# Side-chain replacements in a nanobody modelled against a dioxygenase beta subunit

The target was the beta subunit of a bacterial aromatic-ring-hydroxylating dioxygenase, and the binder was a 124-residue nanobody (VHH).

Target sequence: MIKREIAEDFLYMEARLIDQRKFCDWLELFTKDGIYWLPINENSKPKDHLSLIYDDDLRRRERIRRLELSPPSQAPFSSTLHVVSNVEVEAGDDDHDVVLHSVQMVYEIRGGDDRQFELGDARIFAARAEHRLRLHDTNWKIVLKRMVLLNRHIPIPNLTFII

Starting nanobody: QVQLQESGGGLVQAGGSLKLSCTASGLDIIRYTMGWFRQIARKKREFVASIMGIVGSTNYLDSVKGRFIISRDDAKNTLYLQMNSLKPEDTAVYYCAAKRMGFLKIEVEEVDYWGQGTQVTVSS

The two are predicted to dock like this:
Amino acid sequence: MIKREIAEDFLYMEARLIDQRKFCDWLELFTKDGIYWLPINENSKPKDHLSLIYDDDLRRRERIRRLELSPPSQAPFSSTLHVVSNVEVEAGDDDHDVVLHSVQMVYEIRGGDDRQFELGDARIFAARAEHRLRLHDTNWKIVLKRMVLLNRHIPIPNLTFII
Amino acid sequence: QVQLQESGGGLVQAGGSLKLSCTASGLDIIRYTMGWFRQIARKKREFVASIMGIVGSTNYLDSVKGRFIISRDDAKNTLYLQMNSLKPEDTAVYYCAAKRMGFLKIEVEEVDYWGQGTQVTVSS
């Protein structure tokens, strides 16, 4: 069982990795069979409904590769800031599983010119987050990162960043 | 007060092994990315290996991959570096380093706390 303080450290660390574009480090948080999932319906199963994102290991690595290969001078990168709150720890099926619940707000600004006069271009994504972790040896890794967006029923163009 | 105390250095012949230890006080290593750096005379400190807290993901300098193994014991608040198949070019002062959790690759400038260093000398 992870204490809430340690669960918060994990979630804050994940947020820092994403926001500072340490994506290879972010990939290492997952087990090989881990899933990064943004469902459209909160109660859906992966097979039953479309998802905004449903990435196994291969798809997660492909997504990161695309993010890293887009040079800033040719296409705007997204800059993100994750705010993580309301952290709760739930025991899993046994002592090797734990579920972290949180509420996250992600501020996203796509890169533009350097004048910075378009302050209203930020997008805000609010989500209920579920991180299911499994203990392997002495290390906790993500077997499921499930983000249920507040606006999941509305088309969301250009999810070219990590939530 | 944070202190990182290295031990386990010494003289060893090429092909031999040493195990370095770093015991931390004033911080909890599970909350940090812990690492080892080394310094050869008159050169900058060089990254050797790191391990993330909680997750346990590791990173290694290419020239030590497969020979060095970083590990930690959270209950003893101690970081280890098992150094195998040592070469004369591994001769250096080895430093324990702690960086706030969040980055696996640690740059020298990012380190929050350093140990005092322990000498490793590999003779041919």

Residues are numbered sequentially along each chain, without an antibody numbering scheme. The site comprised a helical face of the target, running from E5 to L29, and the nearby strand segment N139 to K141. All three of the nanobody's complementarity-determining regions (CDRs) reached it. Every structure and every change in binding described here was predicted by computer, and none was measured.

## Round 1: D28E

D28E, in CDR1, ranked higher than the starting design and became the running best. The aspartate had made no stable contact, and the longer glutamate only grazed target K3. Elsewhere, binder R100 gained a salt bridge to target D9, and binder F103 met target R16. The benefit may therefore have been indirect.

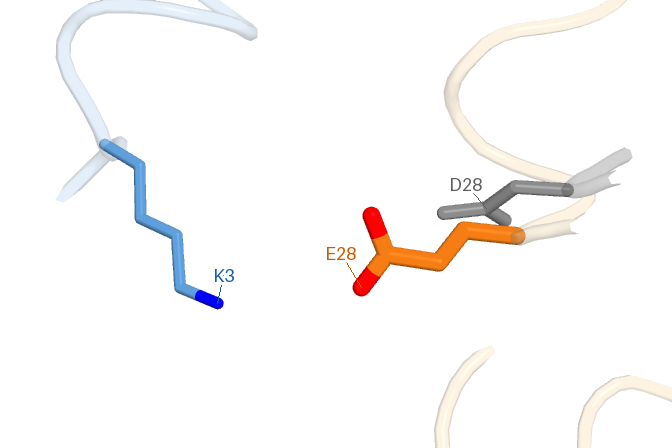
D28E near target K3, with the old side chain in gray, the new one in orange and target residues in blue. The close-ups each come from a single predicted structure, whose polar contacts are dashed; the description keeps to bonds found in a majority of the models.

## Round 2: S57R

S57R, in CDR2, ranked far lower than the running best. The serine had lightly touched target E28 and K141, whereas the arginine variant could not be placed reliably on the target. A long cationic side chain may have been hard to accommodate beside that lysine.

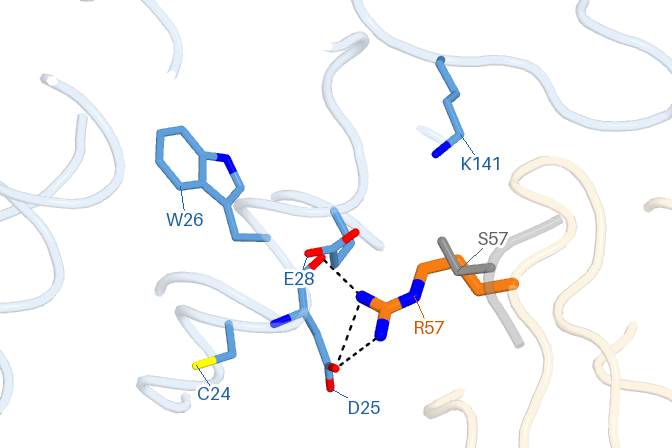
S57R with target D25, E28 and K141.

## Round 3: F103H

With F103H, in CDR3, the design ranked higher, and the replacement was kept alongside D28E. The phenylalanine had lain against target R16, L17, Q20 and K22, and the histidine retained only K22. Binder L104 settled against target D25, while binder R100 lost its salt bridge to target D9 and approached the like-charged R16. These contacts do not readily explain the gain, although a smaller, more polar ring may suit this largely polar patch.

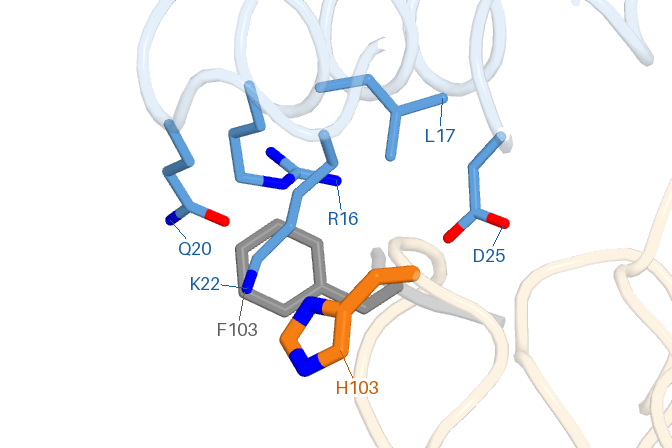
F103H with target R16, L17, Q20, K22 and D25.

## Round 4: K99N

K99N left the design ranked far lower, with an uncertain binding mode. This CDR3 lysine had no persistent contact with the target, so the interface offers no direct explanation. It may have helped to hold the loop in shape.

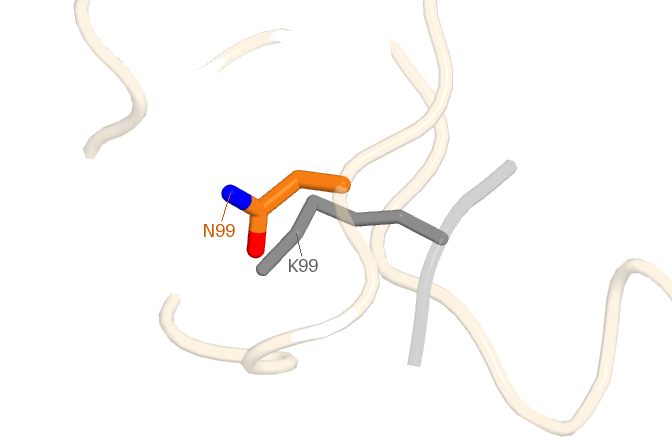
K99N, with no target residue near enough to be drawn.

## Round 5: S57E

S57E ranked far below the running best, in which the serine hydrogen-bonded to the backbone of target E28. No dependable complex emerged for the glutamate. Since both charges had now fared poorly here, added length or loss of the hydroxyl seemed a likelier cause than the sign of the charge.

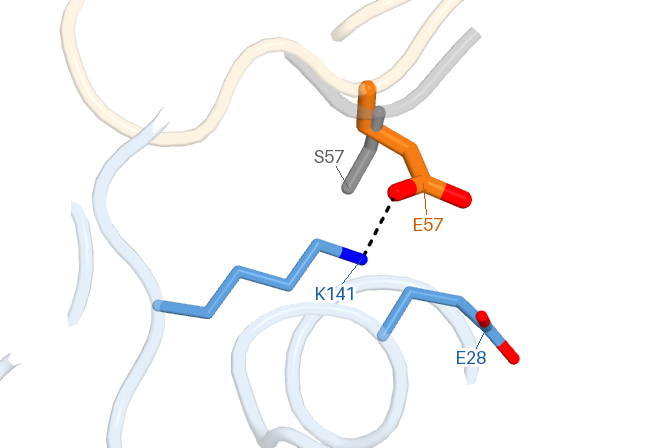
S57E beside target E28 and K141.

## Round 6: I54Y

The CDR2 replacement I54Y ranked far lower. The isoleucine had nestled against target I6, F10 and W140, with a main-chain to main-chain hydrogen bond to W140. The variant's position was unresolved, possibly because tyrosine was too bulky for this hydrophobic patch.

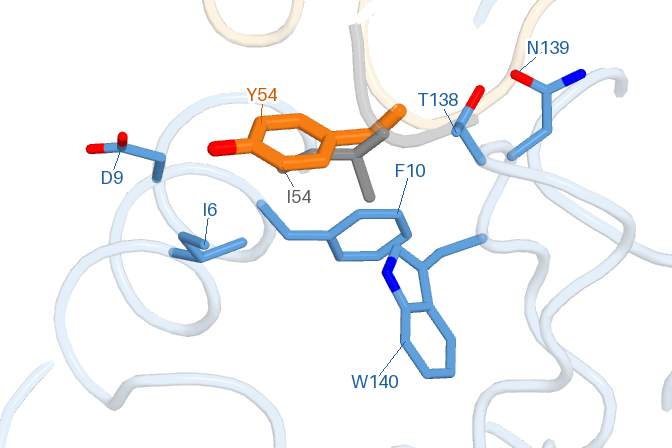
I54Y with target I6, F10 and W140.

## Round 7: I54D

I54D also ranked far lower and yielded no trustworthy arrangement. Aspartate would bring a charge against target I6, F10 and W140, close to the acidic D9. Together with the tyrosine result, this suggested a need for a nonpolar side chain of moderate size.

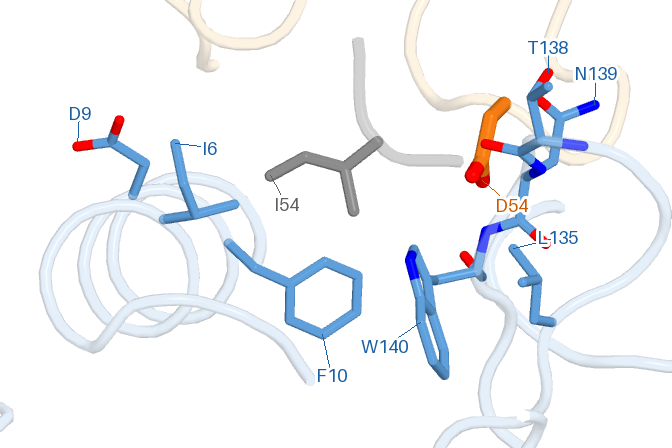
I54D laid onto the earlier design's pose, with target I6, D9, F10 and W140.

## Round 8: V55I

For V55I, in CDR2, the ranking was far lower. The valine had rested against target F10, L29 and K141, but the isoleucine variant did not dock convincingly. The two side chains differ by a single methylene group, which suggested that there was little spare room.

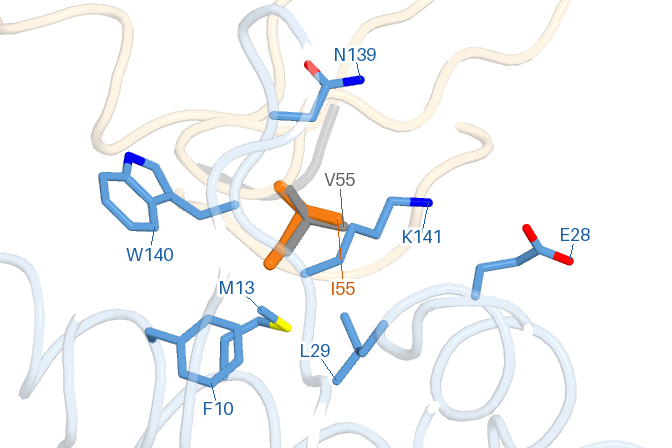
V55I with target F10, L29 and K141.

## Round 9: L104F

L104F, in CDR3, ranked far lower. The leucine had lain against target D25 and hydrogen-bonded to it through its own backbone. Phenylalanine has the same backbone, yet the complex became uncertain, perhaps because the rigid ring disturbed the loop's approach.

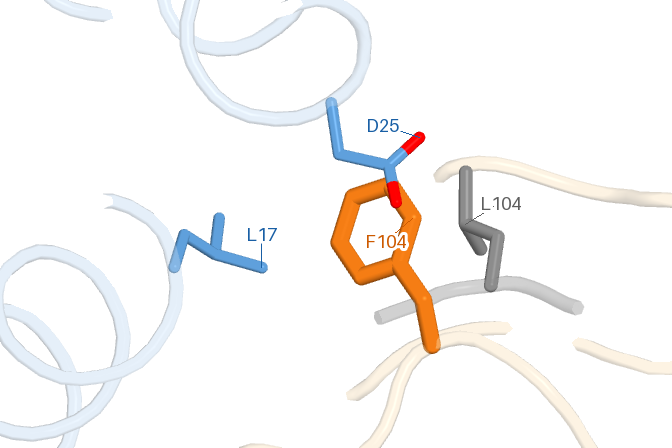
L104F near target L17 and D25.

## Round 10: G56Q

Introducing G56Q into CDR2 gave a design that ranked far lower and had no well-defined placement. The glycine had only brushed target N139. Glycine permits backbone angles unfavorable for other residues, so it may have mattered mainly for the turn of the loop.

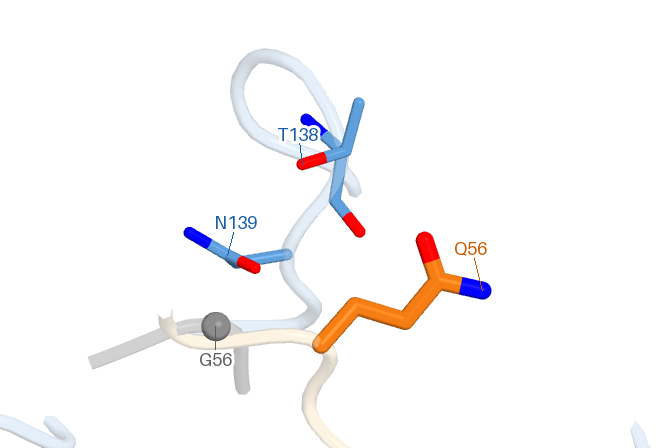
G56Q beside target T138 and N139.

## Round 11: S57K

S57K ranked far lower, and its orientation on the target was unreliable. Lysine lacks the hydroxyl of serine, which had hydrogen-bonded to the backbone of target E28. Arginine, glutamate and lysine together pointed to a preference for a short, uncharged residue.

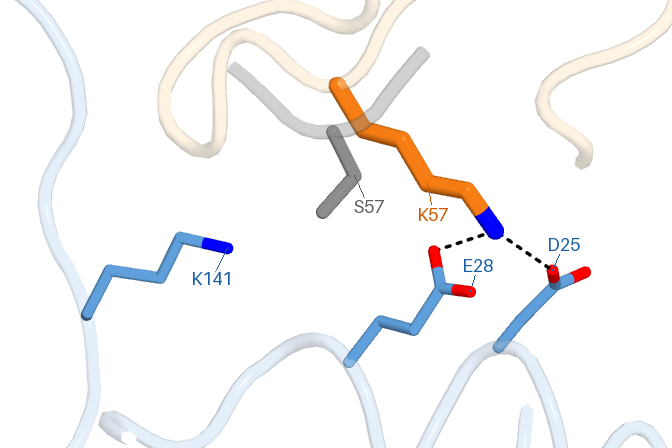
S57K with target D25, E28 and K141.

## Round 12: R31I

The CDR1 variant R31I ranked far lower. The arginine had lain along target E5 and I6 and formed a salt bridge with D9. Isoleucine could offer nonpolar contact but no charge, which plausibly explains why no secure complex was predicted.

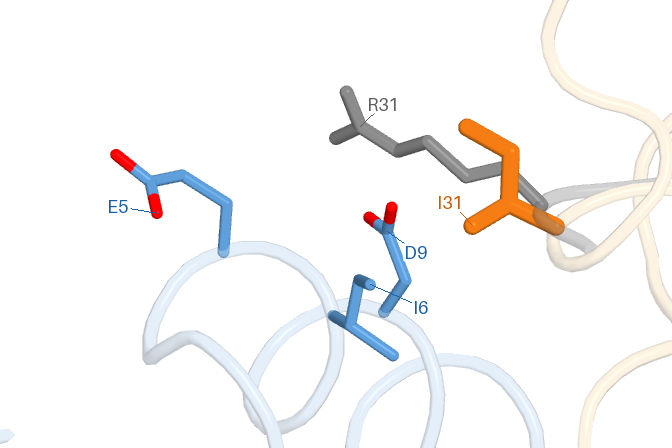
R31I with target E5, I6 and D9.

## Round 13: R31N

R31N likewise ranked far lower, again without a settled binding mode. Asparagine is polar but short and neutral, so it could not reproduce the salt bridge to target D9. This acidic stretch of helix appeared to favor both reach and positive charge.

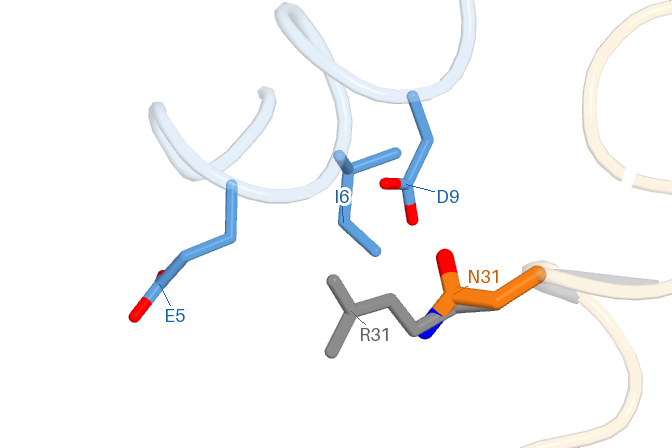
R31N laid onto the earlier design's pose, with target E5, I6 and D9.

## Round 14: M52F

M52F, in CDR2, fell far lower in the ranking. The methionine had been in contact with target M13, while the phenylalanine variant could not be positioned with confidence. A rigid ring may have fitted poorly where a flexible chain had lain.

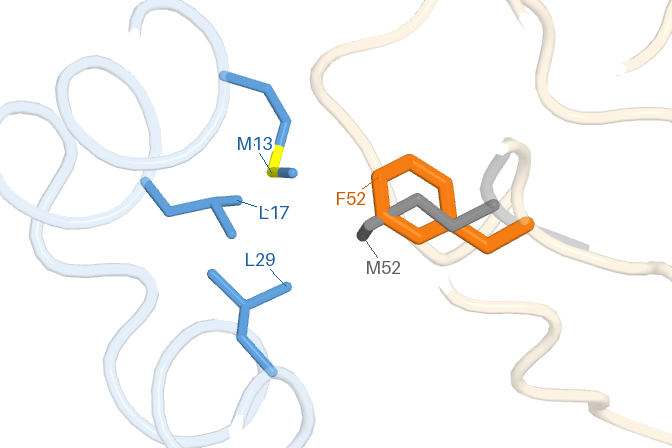
M52F with target M13, L17 and L29.

## Round 15: M52L

M52L ranked far lower too. Here a complex was still predicted, but the methionine's firm contact with target M13 gave way to glancing contacts with M13 and L29. Hydrophobicity alone seemed insufficient, and the reach of an unbranched chain probably mattered.

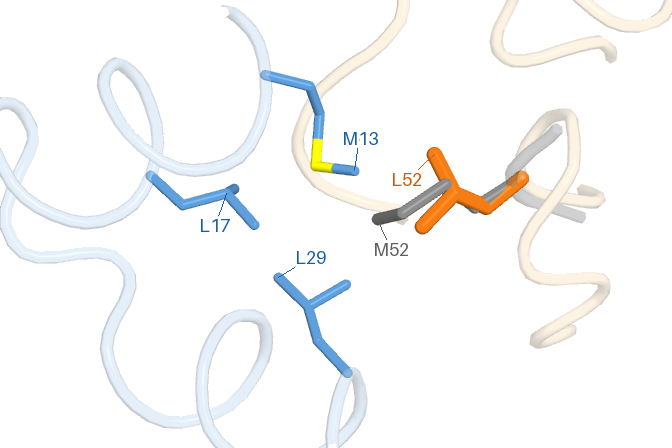
M52L with target M13, L17 and L29.

## Round 16: G56K

G56K produced a far lower ranking and a doubtful complex. As with glutamine, a long side chain replaced a glycine that had scarcely met target N139. Both results were consistent with crowding or with strain in the CDR2 turn.

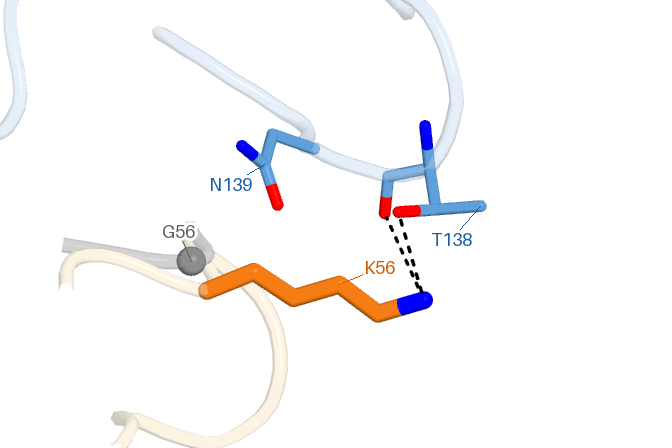
G56K beside target T138 and N139.

## Round 17: V55A

V55A ranked far higher and joined D28E and F103H in the running best. The valine's side-chain contacts with target F10, L29 and K141 were lost, and the alanine's backbone hydrogen-bonded to K141 instead. Binder I54 also reached target D9, while binder S57 and H103 gained hydrogen bonds to target K141 and Q20, respectively. Given the isoleucine result, removing bulk probably let the loop seat better.

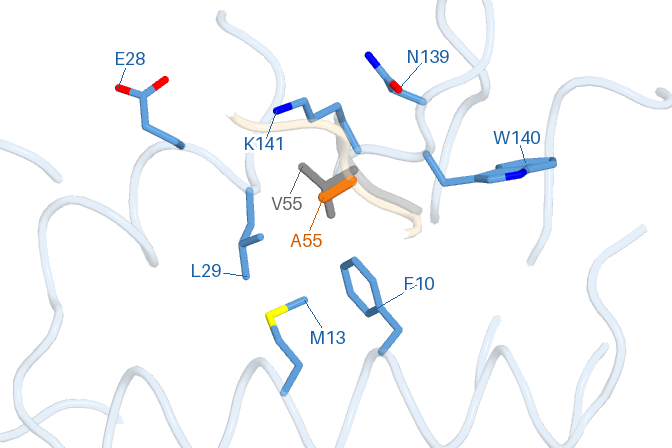
V55A with target F10, L29 and K141.

## Round 18: H103Y

H103Y ranked lower than the running best and was not retained. The histidine had hydrogen-bonded to target Q20 and rested on K22. Tyrosine spread across target R16, L17, Q20 and K22, much as phenylalanine had, but lacked that hydrogen bond. Binder I30 gained contact with target I6, and binder R100 drew away from target R16. Binder M101 shifted from target D9 and M13 to R16, suggesting that the larger ring displaced CDR3.

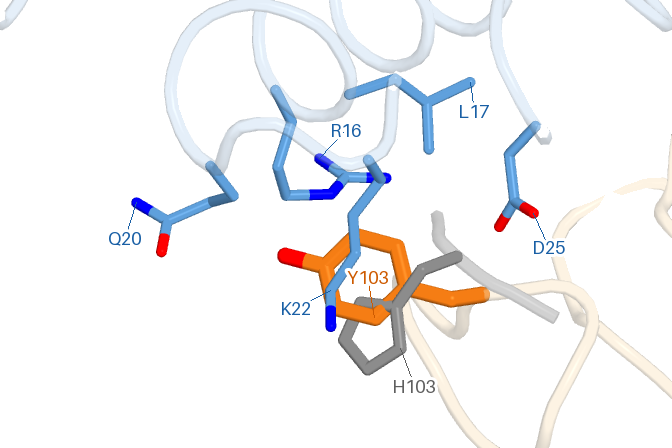
H103Y with target R16, L17, Q20, K22 and D25.

## The resulting design

The best design overall was D28E+V55A+F103H. It ranked far higher than the starting nanobody, and its interface was predicted with confidence. Some like charges remained close together, with binder E28 near target E5 and binder R100 near target R16.

Final nanobody: QVQLQESGGGLVQAGGSLKLSCTASGLEIIRYTMGWFRQIARKKREFVASIMGIAGSTNYLDSVKGRFIISRDDAKNTLYLQMNSLKPEDTAVYYCAAKRMGHLKIEVEEVDYWGQGTQVTVSS

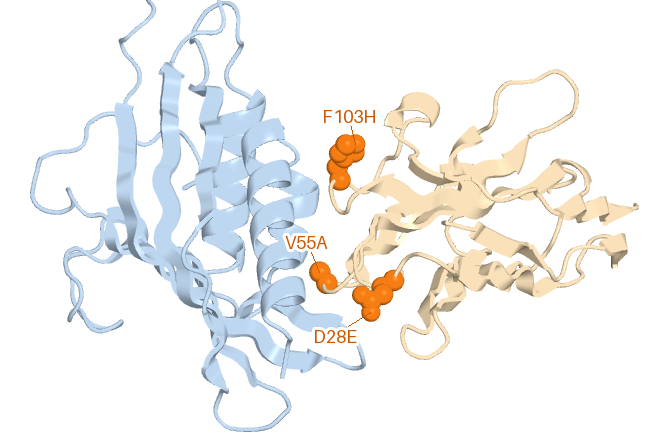
The whole final complex, with the target in pale blue, the binder in pale orange and the side chains that differ from the start as orange spheres.

## What the predictions favored at this site

In CDR2, the predictions favored a compact loop fitted closely to the target. Binder I54 supplied a medium-sized aliphatic side chain for target I6, F10 and W140, and binder M52 a flexible one for target M13. The following residues did best when small: A55 and S57, both hydrogen-bonded to target K141, and G56 between them.

In CDR1, a long cation at position 31 was favored for pairing with target D9, and glutamate outranked aspartate at the peripheral position 28. In CDR3, the small polar ring of H103 suited target Q20 and K22, and L104 sat against target D25. Binder M101 contacted target D9, M13 and R16 but was never varied, while K99 appeared important despite having no steady contact.

The changes to avoid, on these predictions, were added bulk at binder positions 55 to 57, larger rings at 103, and the aromatic replacements tried at 52, 54 and 104. Leucine at 52, an acid at 54 and loss of the positive charge at 31 or 99 were also disfavored.